# Antibody Fv replacements against a Bacillota DUF4387 domain-containing protein

Target sequence: MAETKNIRELVDVIRSKNAGPYEITFDFIFKSFDIYEKVKASKVINERLIAELYDIAIEDVISVINYDQAKAIKATIVRPRSSGAVGETDVYGAQQHAPLLSIEVPWERSKYEED

Starting Fv: VH: QVQLTESGPGLVAPSQSLSITCTVSGFSLDNFWIHWVRQPPGKGLEWLVVIRGNGLKFYNSALKSRLSISKDNSKSQVFLKMNSLQTDDTAMYYCARSVVMKYWGQGTTLTVSS VL: DIELTQSPATLSVTPGDSVSLSCRASQSVSELLHWYQQKSHESPRLLIKYISTLNSGIPSRFSGSGSGTDFTLSINSVETEDFGMYFCQQDLNSHRTFGGGTKLEIK

Structure prediction before any mutation:
Amino acid sequence: MAETKNIRELVDVIRSKNAGPYEITFDFIFKSFDIYEKVKASKVINERLIAELYDIAIEDVISVINYDQAKAIKATIVRPRSSGAVGETDVYGAQQHAPLLSIEVPWERSKYEED
Amino acid sequence: QVQLTESGPGLVAPSQSLSITCTVSGFSLDNFWIHWVRQPPGKGLEWLVVIRGNGLKFYNSALKSRLSISKDNSKSQVFLKMNSLQTDDTAMYYCARSVVMKYWGQGTTLTVSS
Amino acid sequence: DIELTQSPATLSVTPGDSVSLSCRASQSVSELLHWYQQKSHESPRLLIKYISTLNSGIPSRFSGSGSGTDFTLSINSVETEDFGMYFCQQDLNSHRTFGGGTKLEIK
Repeated sequence: MAETKNIRELVDVIRSKNAGPYEITFDFIFKSFDIYEKVKASKVINERLIAELYDIAIEDVISVINYDQAKAIKATIVRPRSSGAVGETDVYGAQQHAPLLSIEVPWERSKYEED
Repeated sequence: QVQLTESGPGLVAPSQSLSITCTVSGFSLDNFWIHWVRQPPGKGLEWLVVIRGNGLKFYNSALKSRLSISKDNSKSQVFLKMNSLQTDDTAMYYCARSVVMKYWGQGTTLTVSS
Repeated sequence: DIELTQSPATLSVTPGDSVSLSCRASQSVSELLHWYQQKSHESPRLLIKYISTLNSGIPSRFSGSGSGTDFTLSINSVETEDFGMYFCQQDLNSHRTFGGGTKLEIK
């Protein structure tokens, strides 16, 4: 079985932003285009995974979109009900993206892989 | 209505293997994570293993050499195998669903004794 | 492995008291810290996920706080149904570790 890498090893940053009163976006900004292409090709970051990570119905995952020129993947969801009291802490962003830190991407070592 | 039910042999002798089954209903195993967690009598919880919706597996490092997990989505079943049982493997064994173990079965007791 | 140390081991209180249960991690777990309740002869019950987010159906008298390595579960005005065991749990690096538990018992 192939080894995996945690998403934190693959991104420069994961950002969360309010996209209105009922929506949150998450941007995965990858360290390099080569890493981005491997993660994109794996299809690991998809609507079903996002729904499970946030404990929401799949219909509440609005989109998961690849932005090739930015080496980024953007996920947009309907705001989870359990975070309804978030007006005070939403500006931090960090708590909102914590579920994404569980993502593991299948990964085989290569000569180009940073050790 | 999400349901998880553990089933197993109840009593096994030392050095034998454990095989226990988590039977699920109300969801597809391709879309959800299933964990196994055990609890020795009167003691705390010990996480054993997870199989994720996409089939990735992550094991408790102290037990990895003795554990295996597999699933059969067509039967809605997840299987835990543990080899080389000893008396200190006596515990309640639970399966649980979701990334943060929100849904739990009722557990099945394993006793390892001669 | 990341070790979670819970204190106190046992907390004896009268219904109506407010209490705090501590969980300390051997290294930062980021925000991947959760709390469970377990009553005698029952399966564990998820109370709080990601430090401070109440699971659906959990009474608002429960709250969670903390960061880095130090985390707290608080119960405002303990009710008789709250007695039992409480466990913290982390899932950083796709591994899960439970704390040893705190027993909340009637005085």

The site spanned the target's helical Arg48, Glu52 and Leu53, the loop residue Asp55, the stretch from Ala94 to Ser102, and the strand residues Thr4 and Glu104. All structures and binding changes here were computed from modelled interfaces, not measured.

Binder residues carry VH or VL and are numbered sequentially along each chain; unprefixed residues are the target's. Each mutant was built on, and compared with, the best design so far, the incumbent.

## VH Arg52Lys, VH Phe58Ala and VL Leu32Phe

VH Arg52 hydrogen-bonded to the Ser102 backbone and, like VH Phe58, lay against Glu104, while VL Leu32 touched Ala98 and Leu101. The mutant ranked far worse. It could not be placed reliably on the target, so no contacts explain the loss.

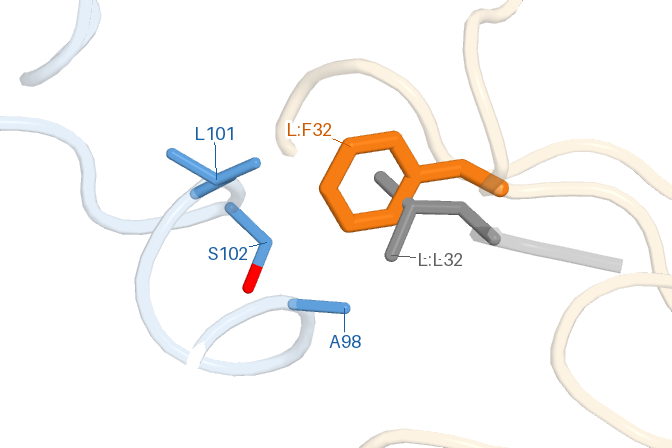
VL Leu32Phe near Ala98, Leu101 and Ser102, with the old side chain gray, the new one orange and target residues blue. The close-ups each come from a single predicted structure, whose polar contacts are dashed; the description keeps to bonds found in a majority of the models.

## VH Arg52Trp, VL Lys49His and VL Leu92Tyr

VH Arg52 met Ser102 and Glu104, the framework residue VL Lys49 formed a salt bridge with Asp55, and VL Leu92 grazed Arg8. These replacements were predicted to be damaging. The tryptophan reached Val44, Leu49 and Glu104, and the tyrosine engaged Arg8, but the pose shifted. Losing the salt bridge and the hydrogen bond from VL Ser94 to Glu104 may have outweighed those gains.

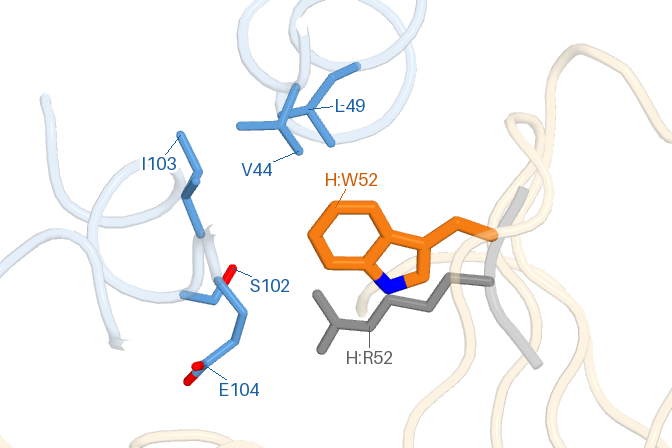
VH Arg52Trp among Val44, Leu49, Ser102 and Glu104.

## VL Ser30Glu and VL Ser56Asn

VL Ser30 in CDR-L1 brushed Arg8 and Leu101, and VL Ser56 had no lasting contact. This pair ranked better and became the incumbent. The glutamate formed a salt bridge with Arg8, whereas the asparagine only skimmed Ser82 and Ser83. Charge pairing is the likelier explanation, though neither replacement was tested alone.

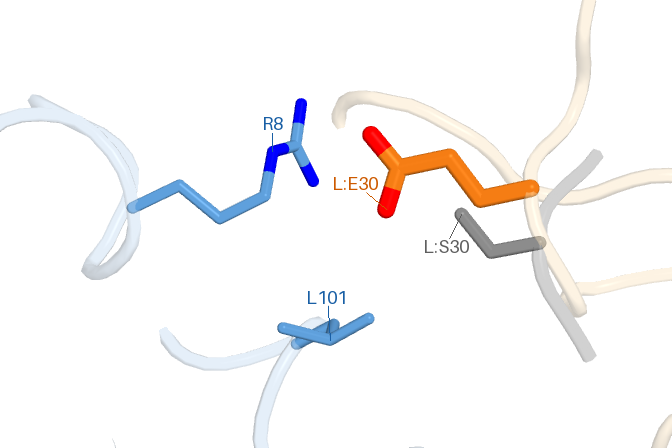
VL Ser30Glu beside Arg8 and Leu101.

## VL Glu30Tyr and VL Leu54Ile

VL Glu30 paired with Arg8, while VL Leu54 lightly touched Gly84 and Ala85. The mutant ranked worse. Tyrosine rested on Arg8 without offering a countercharge, and isoleucine found no steady partner. The Fv also shifted, losing VH contacts with Leu53 and Thr4, which may have added to the cost.

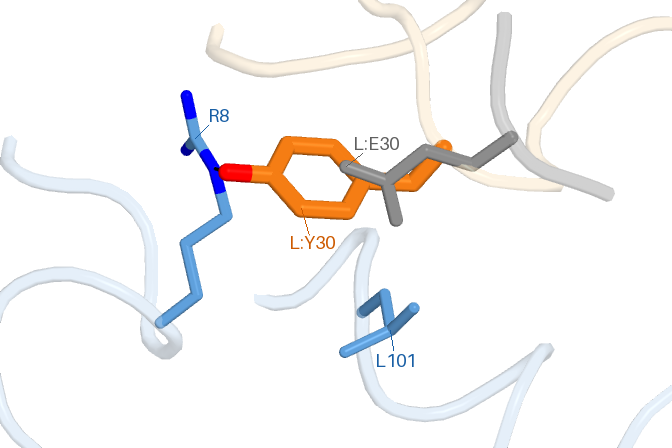
VL Glu30Tyr beside Arg8 and Leu101.

## VH Asn31Trp, VL Thr53Val and VL Ser94Gly

VH Asn31 hydrogen-bonded to Arg48 and VL Ser94 to Glu104; VL Thr53 scarcely reached Val86. The combination was predicted to be advantageous and was carried forward. Tryptophan lay against Arg48 and valine against Val91 and Tyr92, while glycine gave up the hydrogen bond. Added nonpolar packing plausibly more than repaid that loss.

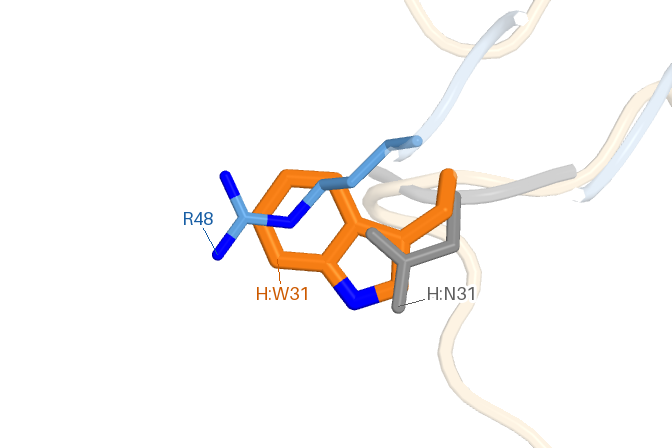
VH Asn31Trp next to Arg48.

## VH Trp33His and VL Glu31Ile

VH Trp33 made a backbone hydrogen bond to Glu52 and covered both it and Leu53. VL Glu31 sat against Gln95 and Ala98. Replacing both was predicted to be severely damaging. No dependable pose emerged, leaving the cause unresolved.

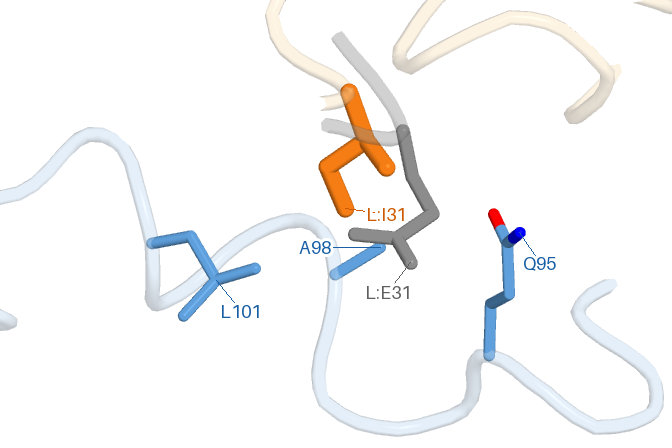
VL Glu31Ile near Gln95, Ala98 and Leu101.

## VL Leu32Phe, VL Tyr50Asn and VL Leu92Phe

VL Leu32 touched Leu101, VL Tyr50 spanned Tyr92, Ala98 and Pro99, and VL Leu92 grazed Arg8. This mutant ranked far worse, and its placement was uncertain. Crowding near Leu101 and the loss of tyrosine's broad packing surface are possible causes.

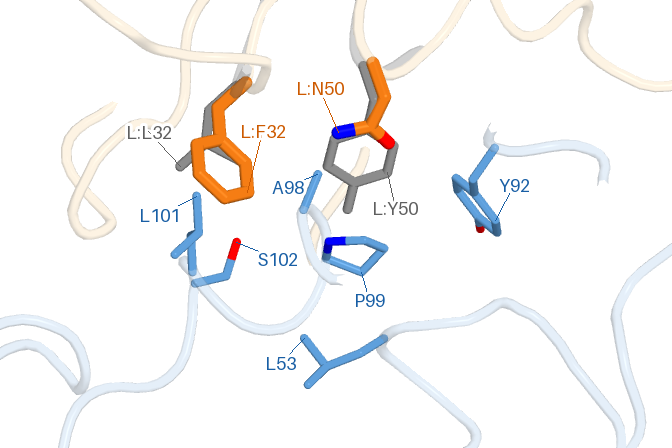
VL Tyr50Asn and VL Leu32Phe, laid onto the incumbent's pose, near Tyr92, Ala98, Pro99 and Leu101.

## VH Ser98His, VH Lys102Asn and VL Tyr50Trp

In CDR-H3, VH Ser98 brushed Glu52 and VH Lys102 formed a salt bridge with Asp55; VL Tyr50 covered Tyr92, Ala98 and Pro99. The result ranked worse. Histidine bonded to the Glu52 backbone, asparagine hydrogen-bonded to Asp55, and tryptophan kept tyrosine's partners. VH Val99 exchanged its packing on Glu52 for a backbone hydrogen bond. Losing the lysine's charge may have hurt, but VH Arg97 gained a bridge to Asp55, so the explanation is unclear.

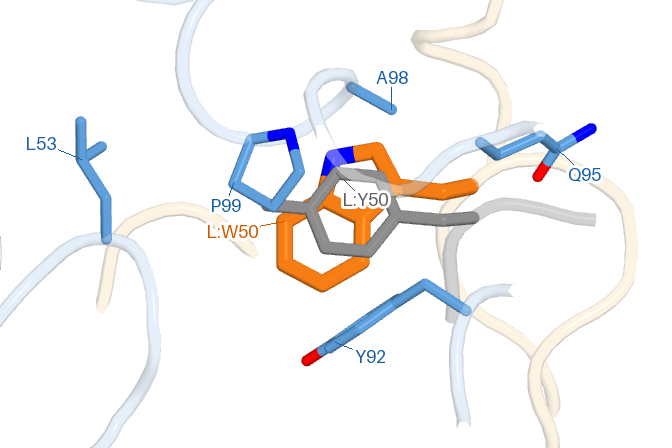
VL Tyr50Trp near Tyr92, Ala98 and Pro99.

## VH Trp31Asn, VL Glu30Ser and VL Gly94Ser

These replacements restored starting residues. VH Trp31 lay on Arg48, VL Glu30 only skimmed Arg8 and Leu101 in this incumbent, and VL Gly94 hardly met Glu104. Reversion was predicted to be damaging. VL Ser94 recovered its hydrogen bond, but the other restored residues made only glancing contacts, suggesting that the tryptophan's packing, the glutamate's charge or both mattered more.

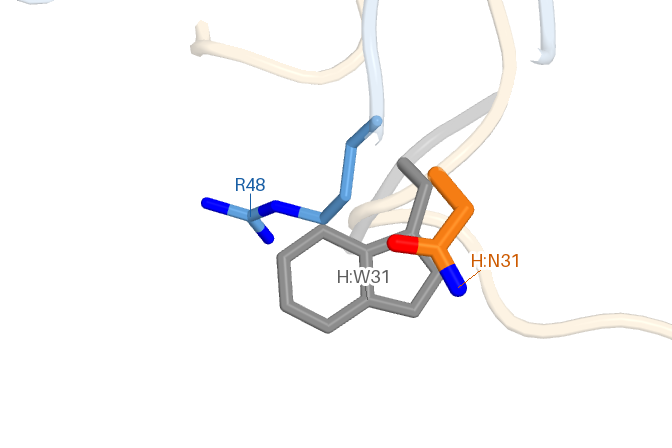
VH Trp31Asn next to Arg48.

## VH Ser98Gly, VL Leu32Phe and VL Asp91Leu

VH Ser98 and VL Asp91 made faint contact with Glu52 and Ser102, respectively, and VL Leu32 rested on Leu101. The mutant ranked far worse and lacked a trustworthy pose. VL Leu32Phe had now accompanied three such losses, suggesting, without isolating the cause, that an aromatic ring fitted poorly there.

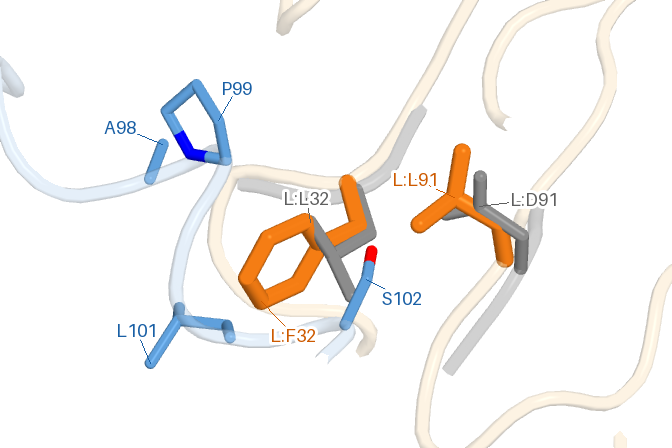
VL Leu32Phe and VL Asp91Leu, laid onto the incumbent's pose, near Ala98, Pro99, Leu101 and Ser102.

## VH Leu56Tyr and VH Phe58Leu

In CDR-H2, VH Leu56 contacted Thr4 and Pro106, and VH Phe58 contacted Glu104. The pair was predicted to be strongly damaging. No reliable complex was obtained, so a poorer shape match to these strands is only a conjecture.

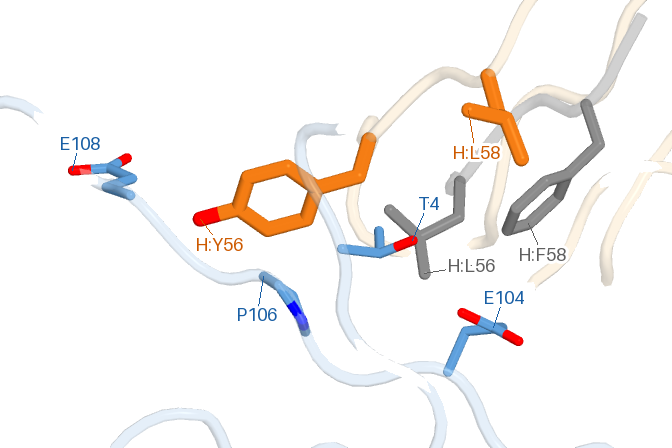
VH Leu56Tyr and VH Phe58Leu near Thr4, Glu104 and Pro106.

## VH Trp31Asn, VH Arg52Trp and VL Glu31Leu

VH Trp31 touched Arg48, VH Arg52 engaged Ser102 and Glu104, and VL Glu31 met Gln95 and Ala98. The replacements were predicted to be tolerated, ranking about level, and the incumbent stayed. Asparagine hydrogen-bonded to Arg48, tryptophan kept only Glu104, and leucine added Leu101. VH Val99 gained a backbone bond to Glu52. Gains and losses apparently balanced.

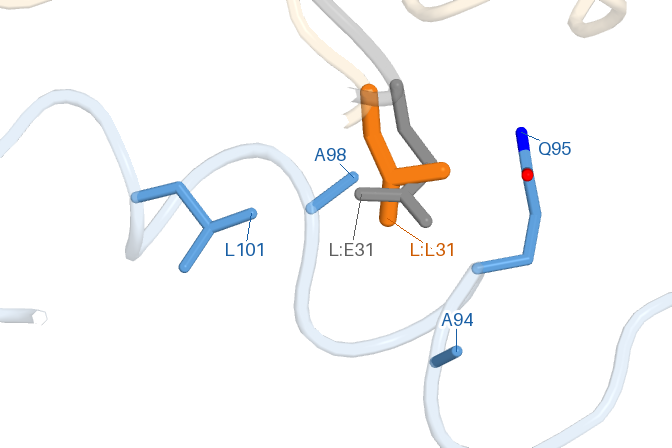
VL Glu31Leu near Ala94, Gln95, Ala98 and Leu101.

## VH Trp33His, VH Arg52Trp and VH Ser98Gly

VH Trp33 covered Glu52 and Leu53, VH Arg52 met Ser102 and Glu104, and VH Ser98 grazed Glu52. The mutant ranked better and took over as incumbent. Histidine kept the backbone bond to Glu52 and added a side-chain hydrogen bond, tryptophan settled against Leu49, Ile103 and Glu104, and glycine remained peripheral. Elsewhere, VH Trp31 reached Ile58, VH Val99 bonded to Glu52 and VL Leu32 met Ser102, although VL Asn93 lost a bond to Arg8.

A polar partner for Glu52 and wider hydrophobic packing plausibly worked together. Each replacement had appeared in a losing mutant, so a combination's result need not apply to its parts.

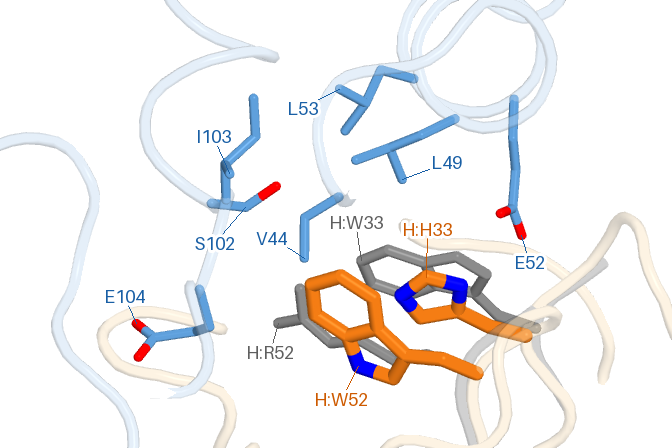
VH Arg52Trp and VH Trp33His among Leu49, Glu52, Leu53, Ile103 and Glu104.

## VH Phe58Met, VH Gly98Arg and VH Val99Ile

VH Phe58 lay on Thr4 and Glu104, VH Gly98 skimmed Glu52, and VH Val99 engaged Glu52 and Leu53. This set ranked far worse. Arginine bridged to Asp55 and bonded to the Glu52 backbone, and isoleucine preserved valine's contacts, but methionine lost Glu104. The missing ring or extra bulk in CDR-H3 may have been responsible.

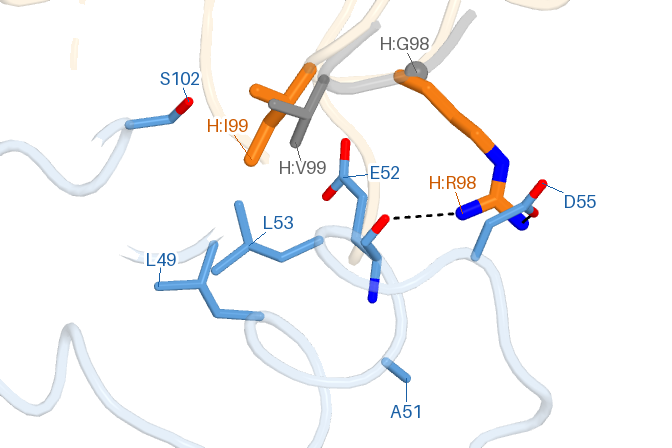
VH Val99Ile and VH Gly98Arg near Glu52, Leu53 and Asp55.

## VH Phe32Asn, VH Gly98Ala and VL Leu92Phe

VH Phe32 pressed against Glu52, which VH Gly98 merely brushed, and VL Leu92 grazed Asn6 and Arg8. The changes were predicted to be damaging. The new phenylalanine rested on Arg8, but asparagine and alanine hardly reached Glu52. Packing on Ile58, Leu49 and Ser102 also disappeared, suggesting a generally looser fit.

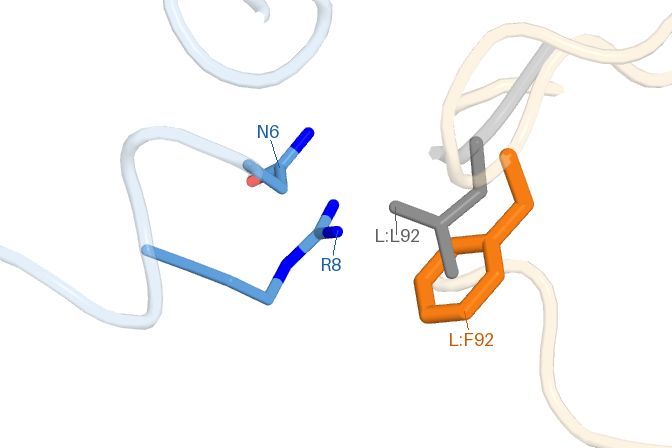
VL Leu92Phe beside Asn6 and Arg8.

## VH Asp30Ser and VL Leu32Ile

VH Asp30 lightly touched Arg48, and VL Leu32 sat against Leu101 and Ser102. The mutant ranked far worse. Both positions kept their contacts and VL Asn93 regained its bond to Arg8, so the contacts do not explain the drop. Isoleucine's branching or the lost negative charge near Arg48 could have mattered.

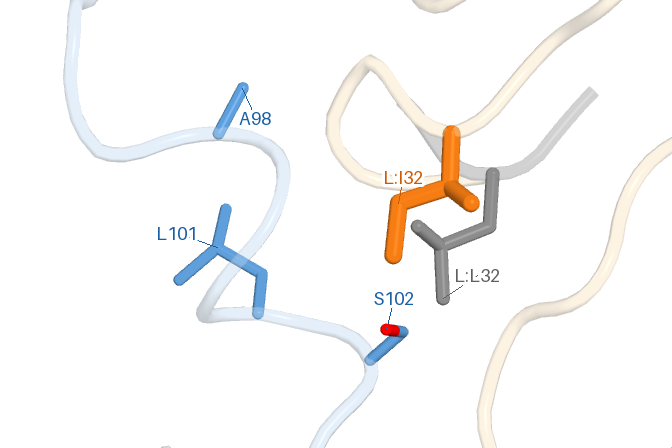
VL Leu32Ile near Ala98, Leu101 and Ser102.

## The final design and what the target wants

The best design carried VH Asn31Trp, VH Trp33His, VH Arg52Trp, VH Ser98Gly, VL Ser30Glu, VL Thr53Val, VL Ser56Asn and VL Ser94Gly. It ranked far better than the start, with a confidently predicted interface.

Final Fv: VH: QVQLTESGPGLVAPSQSLSITCTVSGFSLDWFHIHWVRQPPGKGLEWLVVIWGNGLKFYNSALKSRLSISKDNSKSQVFLKMNSLQTDDTAMYYCARGVVMKYWGQGTTLTVSS VL: DIELTQSPATLSVTPGDSVSLSCRASQSVEELLHWYQQKSHESPRLLIKYISVLNNGIPSRFSGSGSGTDFTLSINSVETEDFGMYFCQQDLNGHRTFGGGTKLEIK

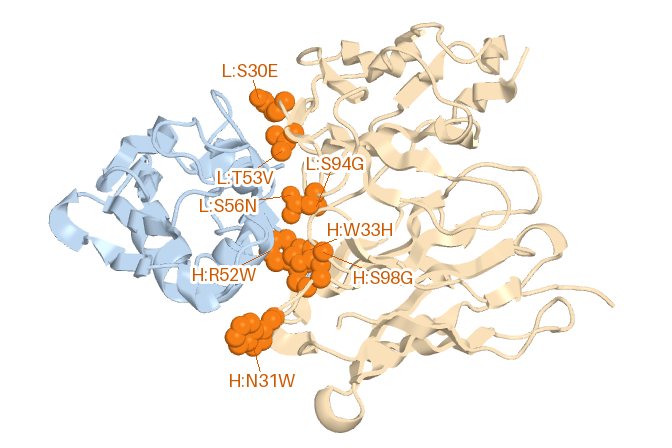
The final complex, with the target pale blue, the binder pale orange and side chains that differ from the start as orange spheres.

The predictions favored matching the target's charged residues: VL Glu30 opposite Arg8, VH Lys102 and VL Lys49 at Asp55, and hydrogen bonds to Glu52 from VH His33 and the VH Val99 backbone, with VH Phe32 alongside. Around these they favored aromatic packing, with VH Trp31 on Arg48 and Ile58, VH Trp52 on Leu49 and Ile103, VH Phe58 on Thr4 and Glu104, and VL Tyr50 on Tyr92, Ala98 and Pro99. Aliphatic side chains completed the fit: VL Leu32 at Leu101, VL Val53 at Val91 and Tyr92, and VH Leu56 at Met1 and Pro106.

They argued most against replacing VL Leu32 or VH Phe58, since every mutant that did so ranked far worse. Removing either lysine at Asp55, changing VL Tyr50 or making VL Leu92 aromatic also accompanied losses. Because no replacement was tested alone, these predicted preferences are best supported in the combinations described.